Q: The target is peroxisomal protein 2 from Schizosaccharomyces pombe: MTHNTMLQRFNGLLEPTHLYIVSVVAYSACNRPDKISGIAKEAMEHVGPSIYPKLREALVKSSPLVGFPRTINSLREMTTNIPPPFPDEFARAADADIDTGKRGKIYFEKTYGKVTQRVLRSMQSSSLDLANIALDYAYGKVLSFNEVVSPLETSLMIIAALVPQDVNPQLRGHLKGALNHGATKEQVMSARNIALEISKECGIQFKGDIETL

The starting antibody Fv, numbered sequentially along each chain, is: VH: EVQLVQSGAEVKKPGSSVKVSCKASGGTFSSYAISWVRQAPGQGLEWMGVIIPIFGTADYAQKFQGRVTITADESTSTAYMELSSLRSEDTAVYYCARDSYWGEDAFDIWGQGTLVTVSS VL: NFMLTQPHSVSESPGKTVTISCTRSSGSIDSNYVQWYQQRPGSAPTTVIYEDNQRPSGVPDRFSGSIDSSSNSASLTISGLKTEDEADYYCQSYDSSNYHVVFGGGTKLTVL

In silico complex, binder last:
Amino acid sequence: MTHNTMLQRFNGLLEPTHLYIVSVVAYSACNRPDKISGIAKEAMEHVGPSIYPKLREALVKSSPLVGFPRTINSLREMTTNIPPPFPDEFARAADADIDTGKRGKIYFEKTYGKVTQRVLRSMQSSSLDLANIALDYAYGKVLSFNEVVSPLETSLMIIAALVPQDVNPQLRGHLKGALNHGATKEQVMSARNIALEISKECGIQFKGDIETL
Amino acid sequence: EVQLVQSGAEVKKPGSSVKVSCKASGGTFSSYAISWVRQAPGQGLEWMGVIIPIFGTADYAQKFQGRVTITADESTSTAYMELSSLRSEDTAVYYCARDSYWGEDAFDIWGQGTLVTVSS
Amino acid sequence: NFMLTQPHSVSESPGKTVTISCTRSSGSIDSNYVQWYQQRPGSAPTTVIYEDNQRPSGVPDRFSGSIDSSSNSASLTISGLKTEDEADYYCQSYDSSNYHVVFGGGTKLTVL
Repeated sequence: MTHNTMLQRFNGLLEPTHLYIVSVVAYSACNRPDKISGIAKEAMEHVGPSIYPKLREALVKSSPLVGFPRTINSLREMTTNIPPPFPDEFARAADADIDTGKRGKIYFEKTYGKVTQRVLRSMQSSSLDLANIALDYAYGKVLSFNEVVSPLETSLMIIAALVPQDVNPQLRGHLKGALNHGATKEQVMSARNIALEISKECGIQFKGDIETL
Repeated sequence: EVQLVQSGAEVKKPGSSVKVSCKASGGTFSSYAISWVRQAPGQGLEWMGVIIPIFGTADYAQKFQGRVTITADESTSTAYMELSSLRSEDTAVYYCARDSYWGEDAFDIWGQGTLVTVSS
Repeated sequence: NFMLTQPHSVSESPGKTVTISCTRSSGSIDSNYVQWYQQRPGSAPTTVIYEDNQRPSGVPDRFSGSIDSSSNSASLTISGLKTEDEADYYCQSYDSSNYHVVFGGGTKLTVL
């Protein structure tokens, strides 16, 4: 037997749910939507049909990092090749009743801790609009919604989205931010290493070493 | 493994300028910031400014605004600090130091220092 | 916008414990990480503590850092003092309101 499931390939590095989240997002970030349905099928077989909405939400949550074109293609590949086991719904429907801007700010502050203002001011020095869009849209509307994909799972997803993009400054912040959201050092390093291996498979060329904790 | 190597000592006259270089060996600047810190004889450490080479942006301490220019050349992994209108109180050892742009605000690697003496 | 105040000098005997304080003049010491640097005469500084209480690889565990919110200060503690610990020590933090790095005035540690 020579076939290589994600579980066999990355044996023991992450629990299955985290492995599948990291894997689909890493391949999405590498512009390999063709890999997504195979991983989703494996995930449903090993975890059950309840993982399908998690993988879909992880891909949706990755969109501010990966970009809409790659995310659209990745979601289309998954839904076209695997009938969704449950009806789709507006996961964020209840957000109409809350201040998502405040939720996003709290989430941003937990991610960056004591360096929060330094990070915010760094974005503002380049563009005030971008800093506001990051806080209001990326953190407020997208990343801080945690009812389907938890803060820990979101942090692992972010790492998987960033590694293929060769963006060490942002990656470094999120490696540490994952610890603040409850990930262990082992989980963080495993997510980083899985995404790096997937990136190399996909032919991503890096300018230098990818950050570690 | 990564080292910051600075240019050699300089003796300058008042009113002139000095340009000190700081070259990273064993790595690149691309994900780091480079700060410049000086130390006058018998005195403490004084931050002068920082450059983030990937963005090409520099920030300066207010005391040095208008007299200091910090630049970087990513192709050679070298940062530069130029201080103009030199005075005798600018006599100091000038250090470059590397820092994580997004993370710790900690200077993890320091250059060996460059003595600049300003005398008539 | 704020200052970090350190004692000018401290001294203690080999084998004993010394604590060097670093008091922030305005705003909370908890707002930004505190680093500690050791500088021997004629040498560049080296980091002994970063992010309040973390040690770089190679720094002995007898060096420790702490934060005291009630006194608005950070502390560097060196236990089991050795003569090689005789140096100047600087605390450092970041003023995120003004984009400035702030150093303390430095403390000369003498090991008698």

A: Every structure and binding effect discussed here is computed, not measured.

Q: The first design swaps VH D to N at position 59 and VL Y to H at position 99. The aspartate has no steady contact, while the tyrosine rests against target R121. What happens?

A: Predicted binding is far weaker. No reliable pose emerges, so contacts cannot explain why. The start remains the working design.

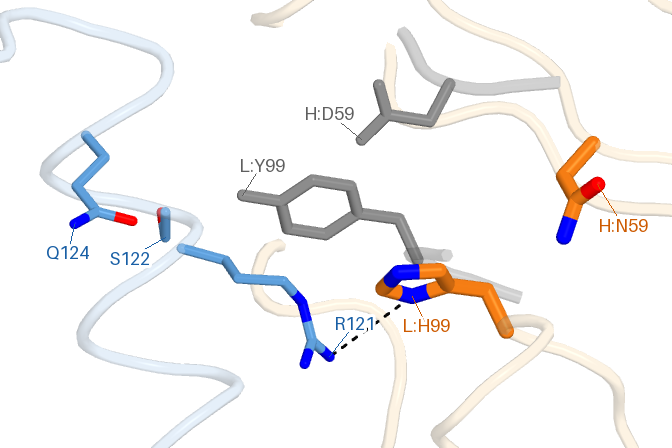
VL Y to H at position 99 and VH D to N at position 59, old side chains gray and new orange, with target R121, S122 and Q124 in blue. Here and below, any dashes link polar atoms that lie close in one sampled model; the description keeps to bonds found in a majority of the models.

Q: What about VH Y to W at position 101 with VL D to A at position 30? The tyrosine hydrogen-bonds to target S122, and the aspartate grazes target K114.

A: Predicted binding is probably weaker. The tryptophan lies against target R172, G173 and K176 in a shifted pose that gains some contacts but loses salt bridges to target R118 and K114. The larger ring may not fit the original arrangement.

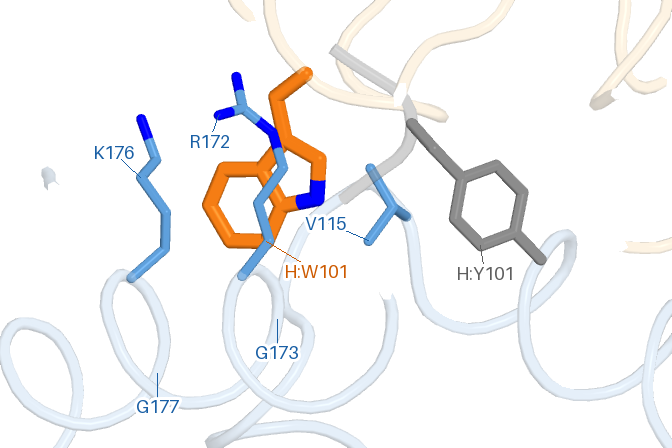
VH Y to W at position 101 near target R172, G173 and K176, with the old binder overlaid on the new pose.

Q: Suppose VH takes D to N at position 59, S to Y at position 100 and Y to L at position 101. The serine hydrogen-bonds to target R172, the tyrosine to target S122.

A: That is predicted to be deleterious. With no dependable pose, the cause is unclear.

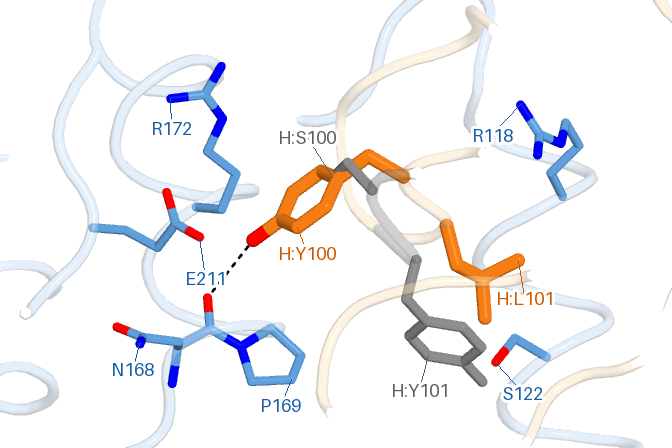
VH S to Y at position 100 and Y to L at position 101, with target S122, P169 and R172.

Q: And VL Y to W at position 33 alone, where the tyrosine leans on target K114 and V115?

A: It is predicted to diminish binding. The pose is uncertain, but tryptophan may be too bulky here.

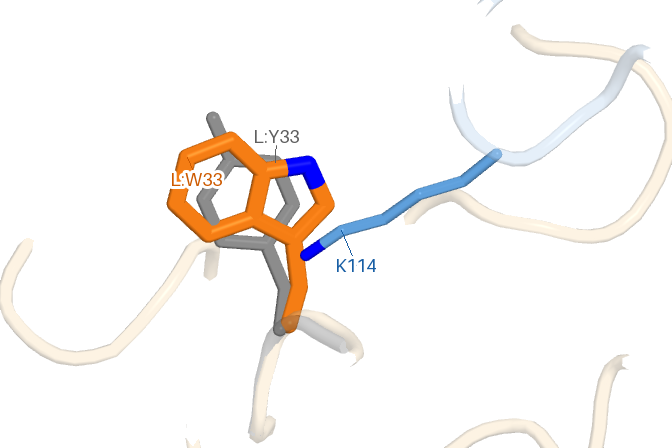
VL Y to W at position 33 near target K114, with the old binder overlaid on the new pose.

Q: Next come VH S to D at position 31, VH S to L at position 100 and VL S to D at position 31. These serines respectively touch target P169, hydrogen-bond to R172 and brush K114.

A: Predicted binding is far stronger, and this becomes the working design. VH D31 keeps the target P169 contact and hydrogen-bonds to target N168 and, through backbone, R172. VH L100 only grazes target R172, as VL D31 does K114. Elsewhere, VH W102 gains a hydrogen bond to target Y112. The added polar bonds plausibly help, though no swap is isolated.

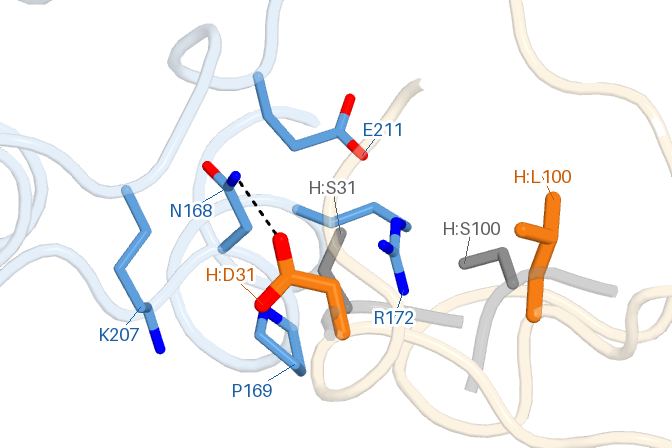
VH S to D at position 31 and S to L at position 100, with target N168, P169 and R172.

Q: VH E104 lies against target R172 and forms a salt bridge with K176. What does E to Y at position 104 do?

A: It is predicted to be very harmful. No trustworthy pose results, but losing the charge pair is a likely cost.

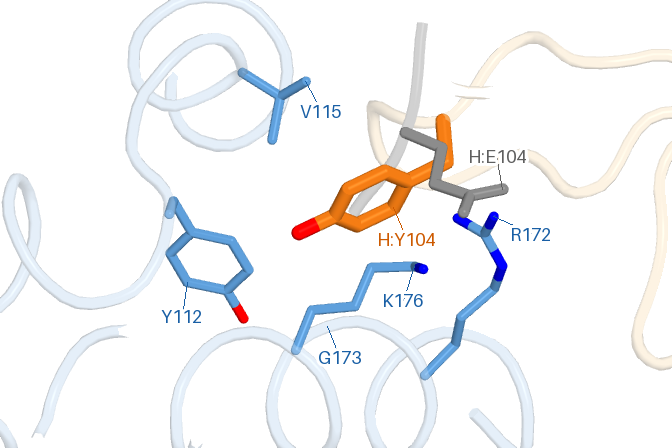
VH E to Y at position 104, with target R172 and K176.

Q: How about VL H to E at position 100 and V to W at position 101? Neither old residue steadily touches the target.

A: The pair is predicted to boost binding and is kept. VL E100 makes no steady contact, while VL W101 reaches target R118. Aromatic rings suit arginine's flat charged group, but either swap could be responsible.

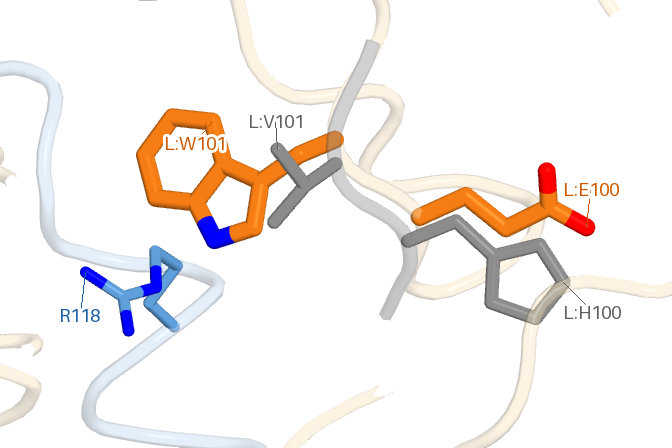
VL V to W at position 101 and H to E at position 100, with target R118.

Q: Now VH takes T to R at position 28 and T to A at position 57, while VL takes D to A at position 30 and Y to H at position 99. In order, the old residues touch target K207, graze S125, graze K114 and touch R121.

A: The set is predicted to be neutral and is not kept. VH R28 forms a salt bridge with target D166, and VH A57 has no steady contact. VL A30 makes a backbone hydrogen bond to target K114, and VL H99 still meets R121. The contacts do not explain why nothing is gained.

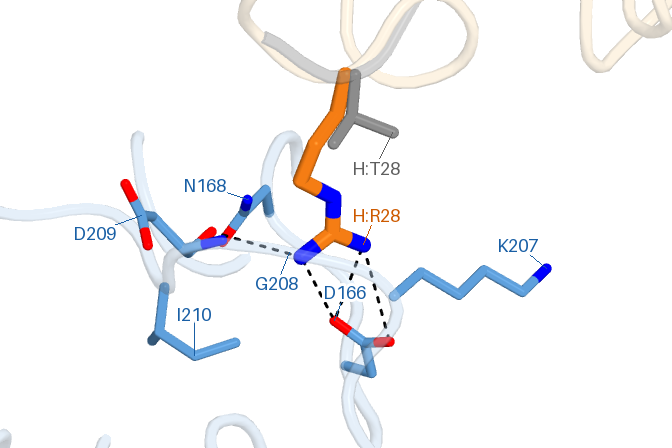
VH T to R at position 28, with target D166, K207 and D209.

Q: What if only VH T to R at position 28 and VL D to A at position 30 are made, beside target K207 and K114?

A: Predicted binding is again about the same, so the working design stands. The bonds to target D166 and K114 reappear, and the omitted swaps apparently were not hiding a benefit.

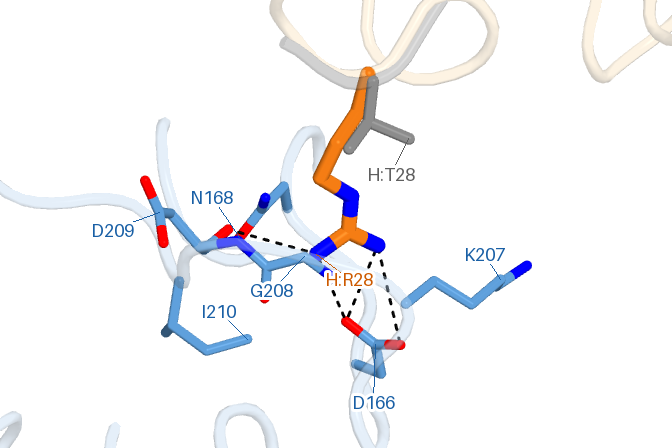
VH T to R at position 28, with target D166, G208 and D209.

Q: Consider VH E to Y at position 104, VH D to Q at position 105 and VL D to S at position 31. The VH acids pair with target K176 and R118 respectively, and the VL aspartate skims K114.

A: Predicted binding is weaker. VH Y104 touches target R172 and VH Q105 touches V115, but both salt bridges vanish, which probably matters on so basic a surface.

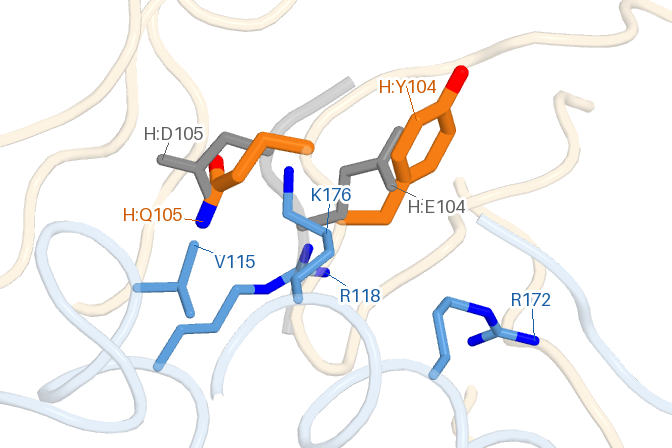
VH E to Y at position 104 and D to Q at position 105, with target R118, R172 and K176.

Q: VL W101 rests on target R118. What about W to Q at position 101?

A: It is predicted to be harmless, though the tryptophan stays. Glutamine hardly reaches target R118, so the earlier gain seems not to require the ring.

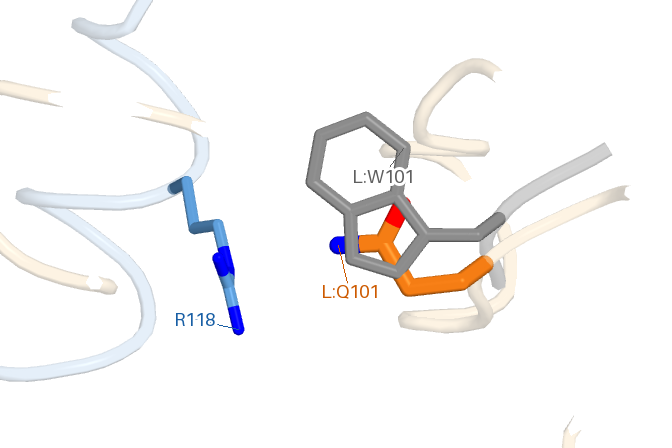
VL W to Q at position 101, with target R118.

Q: Another design combines VH E to Y at position 104 and I to Y at position 109 with VL D to A at position 30 and Y to H at position 99. The glutamate pairs with target K176, the isoleucine has no steady contact, and the VL residues graze target K114 and touch R121.

A: This is predicted to be beneficial, and all four swaps carry forward. VH Y104 lies along target R172 and K176, while VH Y109 stays off the interface and VL H99 retains target R121. Backbone hydrogen bonds link VH Y104, VH G103 and VL A30 to target R118, K176 and K114 respectively. These may offset the lost salt bridge. Since both earlier designs with VH Y104 fare worse, its value appears to depend on the other swaps.

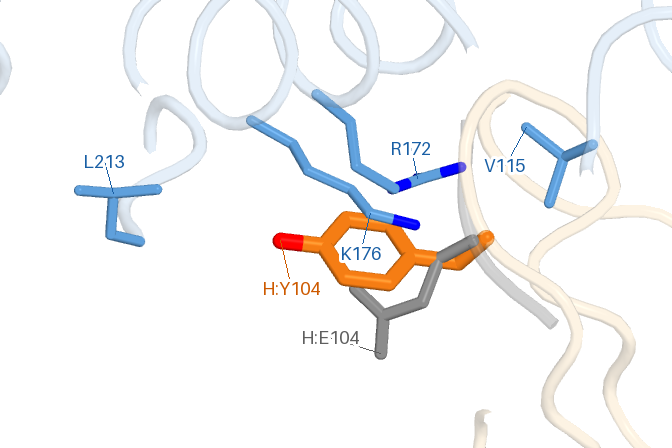
VH E to Y at position 104, with target V115, R172 and K176.

Q: VL D31 only brushes target K114. Does reverting it, D to S at position 31, matter?

A: Predicted binding is essentially unchanged, and the aspartate stays. Serine makes the same faint contact, suggesting that the earlier large gain owes more to the VH swaps.

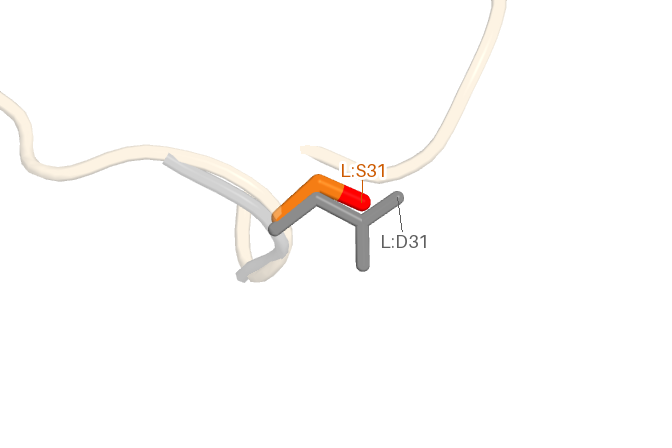
VL D to S at position 31, with no target residue close enough to draw.

Q: VH T28 touches target K207, and VH D59 now forms a salt bridge with R121. What of T to R at position 28 with D to N at position 59?

A: The pair is predicted to be neutral and is dropped. VH R28 gains its bridge to target D166, while VH N59 only hydrogen-bonds to R121, possibly an even trade.

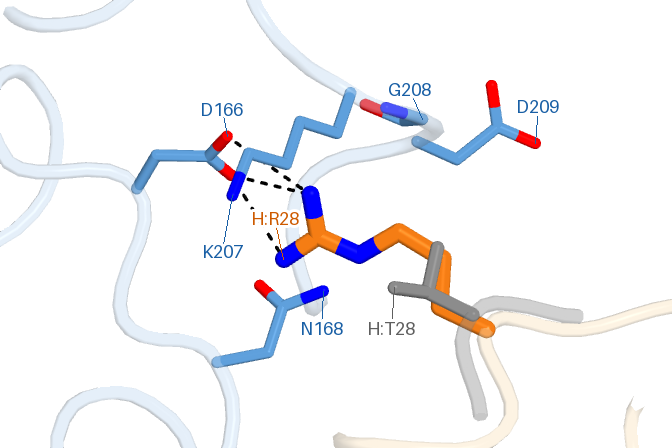
VH T to R at position 28, with target D166, K207 and G208.

Q: From those same contacts, how do VH T to S at position 28 and D to N at position 59 fare alongside VH A to Y at position 106, which lacks a steady contact?

A: Predicted binding holds level, and none is kept. VH N59 hydrogen-bonds to target R121, while VH S28 and Y106 make no lasting contact. The bridge to target R121 seems dispensable here.

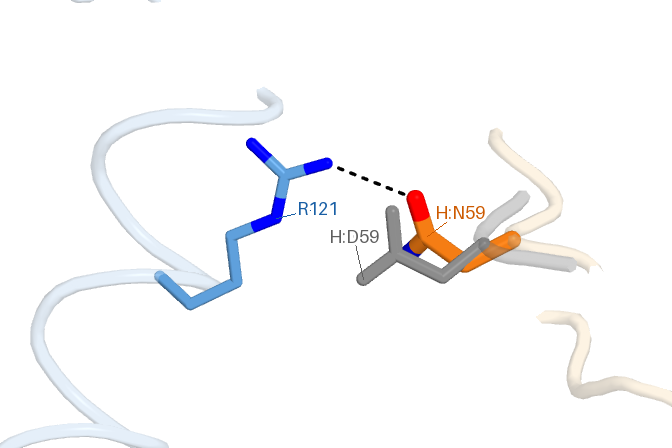
VH D to N at position 59, with target R121.

Q: And VH G to Y at position 27, T to R at position 28 and F to G at position 55? The glycine has no steady contact, the threonine touches target K207, and the phenylalanine skims target S122, S125 and S126.

A: Together they are predicted to boost binding, and they join the working design. VH R28 pairs with target D166 and lies against K207 and G208, while VH Y27 and G55 have no steady contact. Other designs with VH R28 are neutral, so contacts alone do not explain the gain. Altered loop shape might.

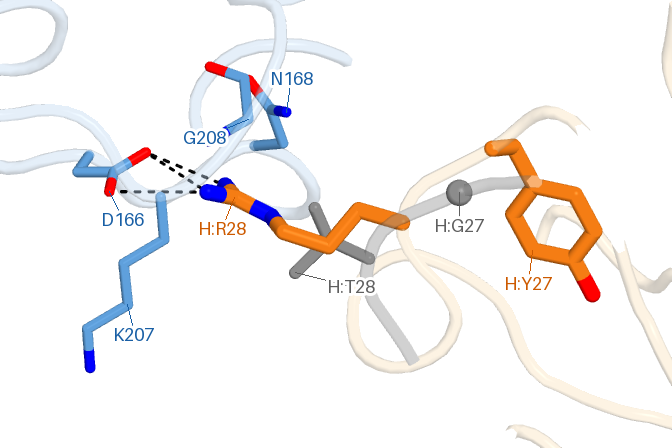
VH T to R at position 28 and G to Y at position 27, with target D166, K207 and G208.

Q: Which design is best overall?

A: That last one, with predicted binding far stronger than at the start and a confidently modelled interface: VH: EVQLVQSGAEVKKPGSSVKVSCKASGYRFSDYAISWVRQAPGQGLEWMGVIIPIGGTADYAQKFQGRVTITADESTSTAYMELSSLRSEDTAVYYCARDLYWGYDAFDYWGQGTLVTVSS VL: NFMLTQPHSVSESPGKTVTISCTRSSGSIADNYVQWYQQRPGSAPTTVIYEDNQRPSGVPDRFSGSIDSSSNSASLTISGLKTEDEADYYCQSYDSSNHEWVFGGGTKLTVL

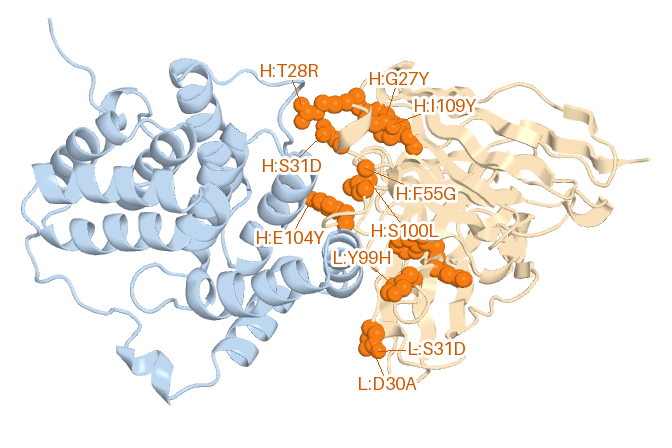
The final complex, target pale blue and binder pale orange, with side chains that differ from the start as orange spheres.

Q: What does this target want from a binder?

A: The predictions favor acids facing its basic residues: VH D99 and D105 at target R118, VL E51 at K176 and VL D52 at K114. They also favor aromatics against its helices, with VH W102 among target V119, M123 and P169, VH Y101 on P169, and VL Y33 on K114 and V115.

The largest predicted gain comes with a hydrogen-bonding VH D31 at target N168, together with VH L100. VH R28 complements target D166 and VH Y104 covers R172 and K176, but each accompanies a gain only in a particular combination. VL positions 31 and 101 tolerate serine and glutamine respectively.

The predictions disfavor tryptophan at VL position 33 and probably at VH position 101, replacing VH E104 with tyrosine on its own, and removing the charges at VH positions 104 and 105 together.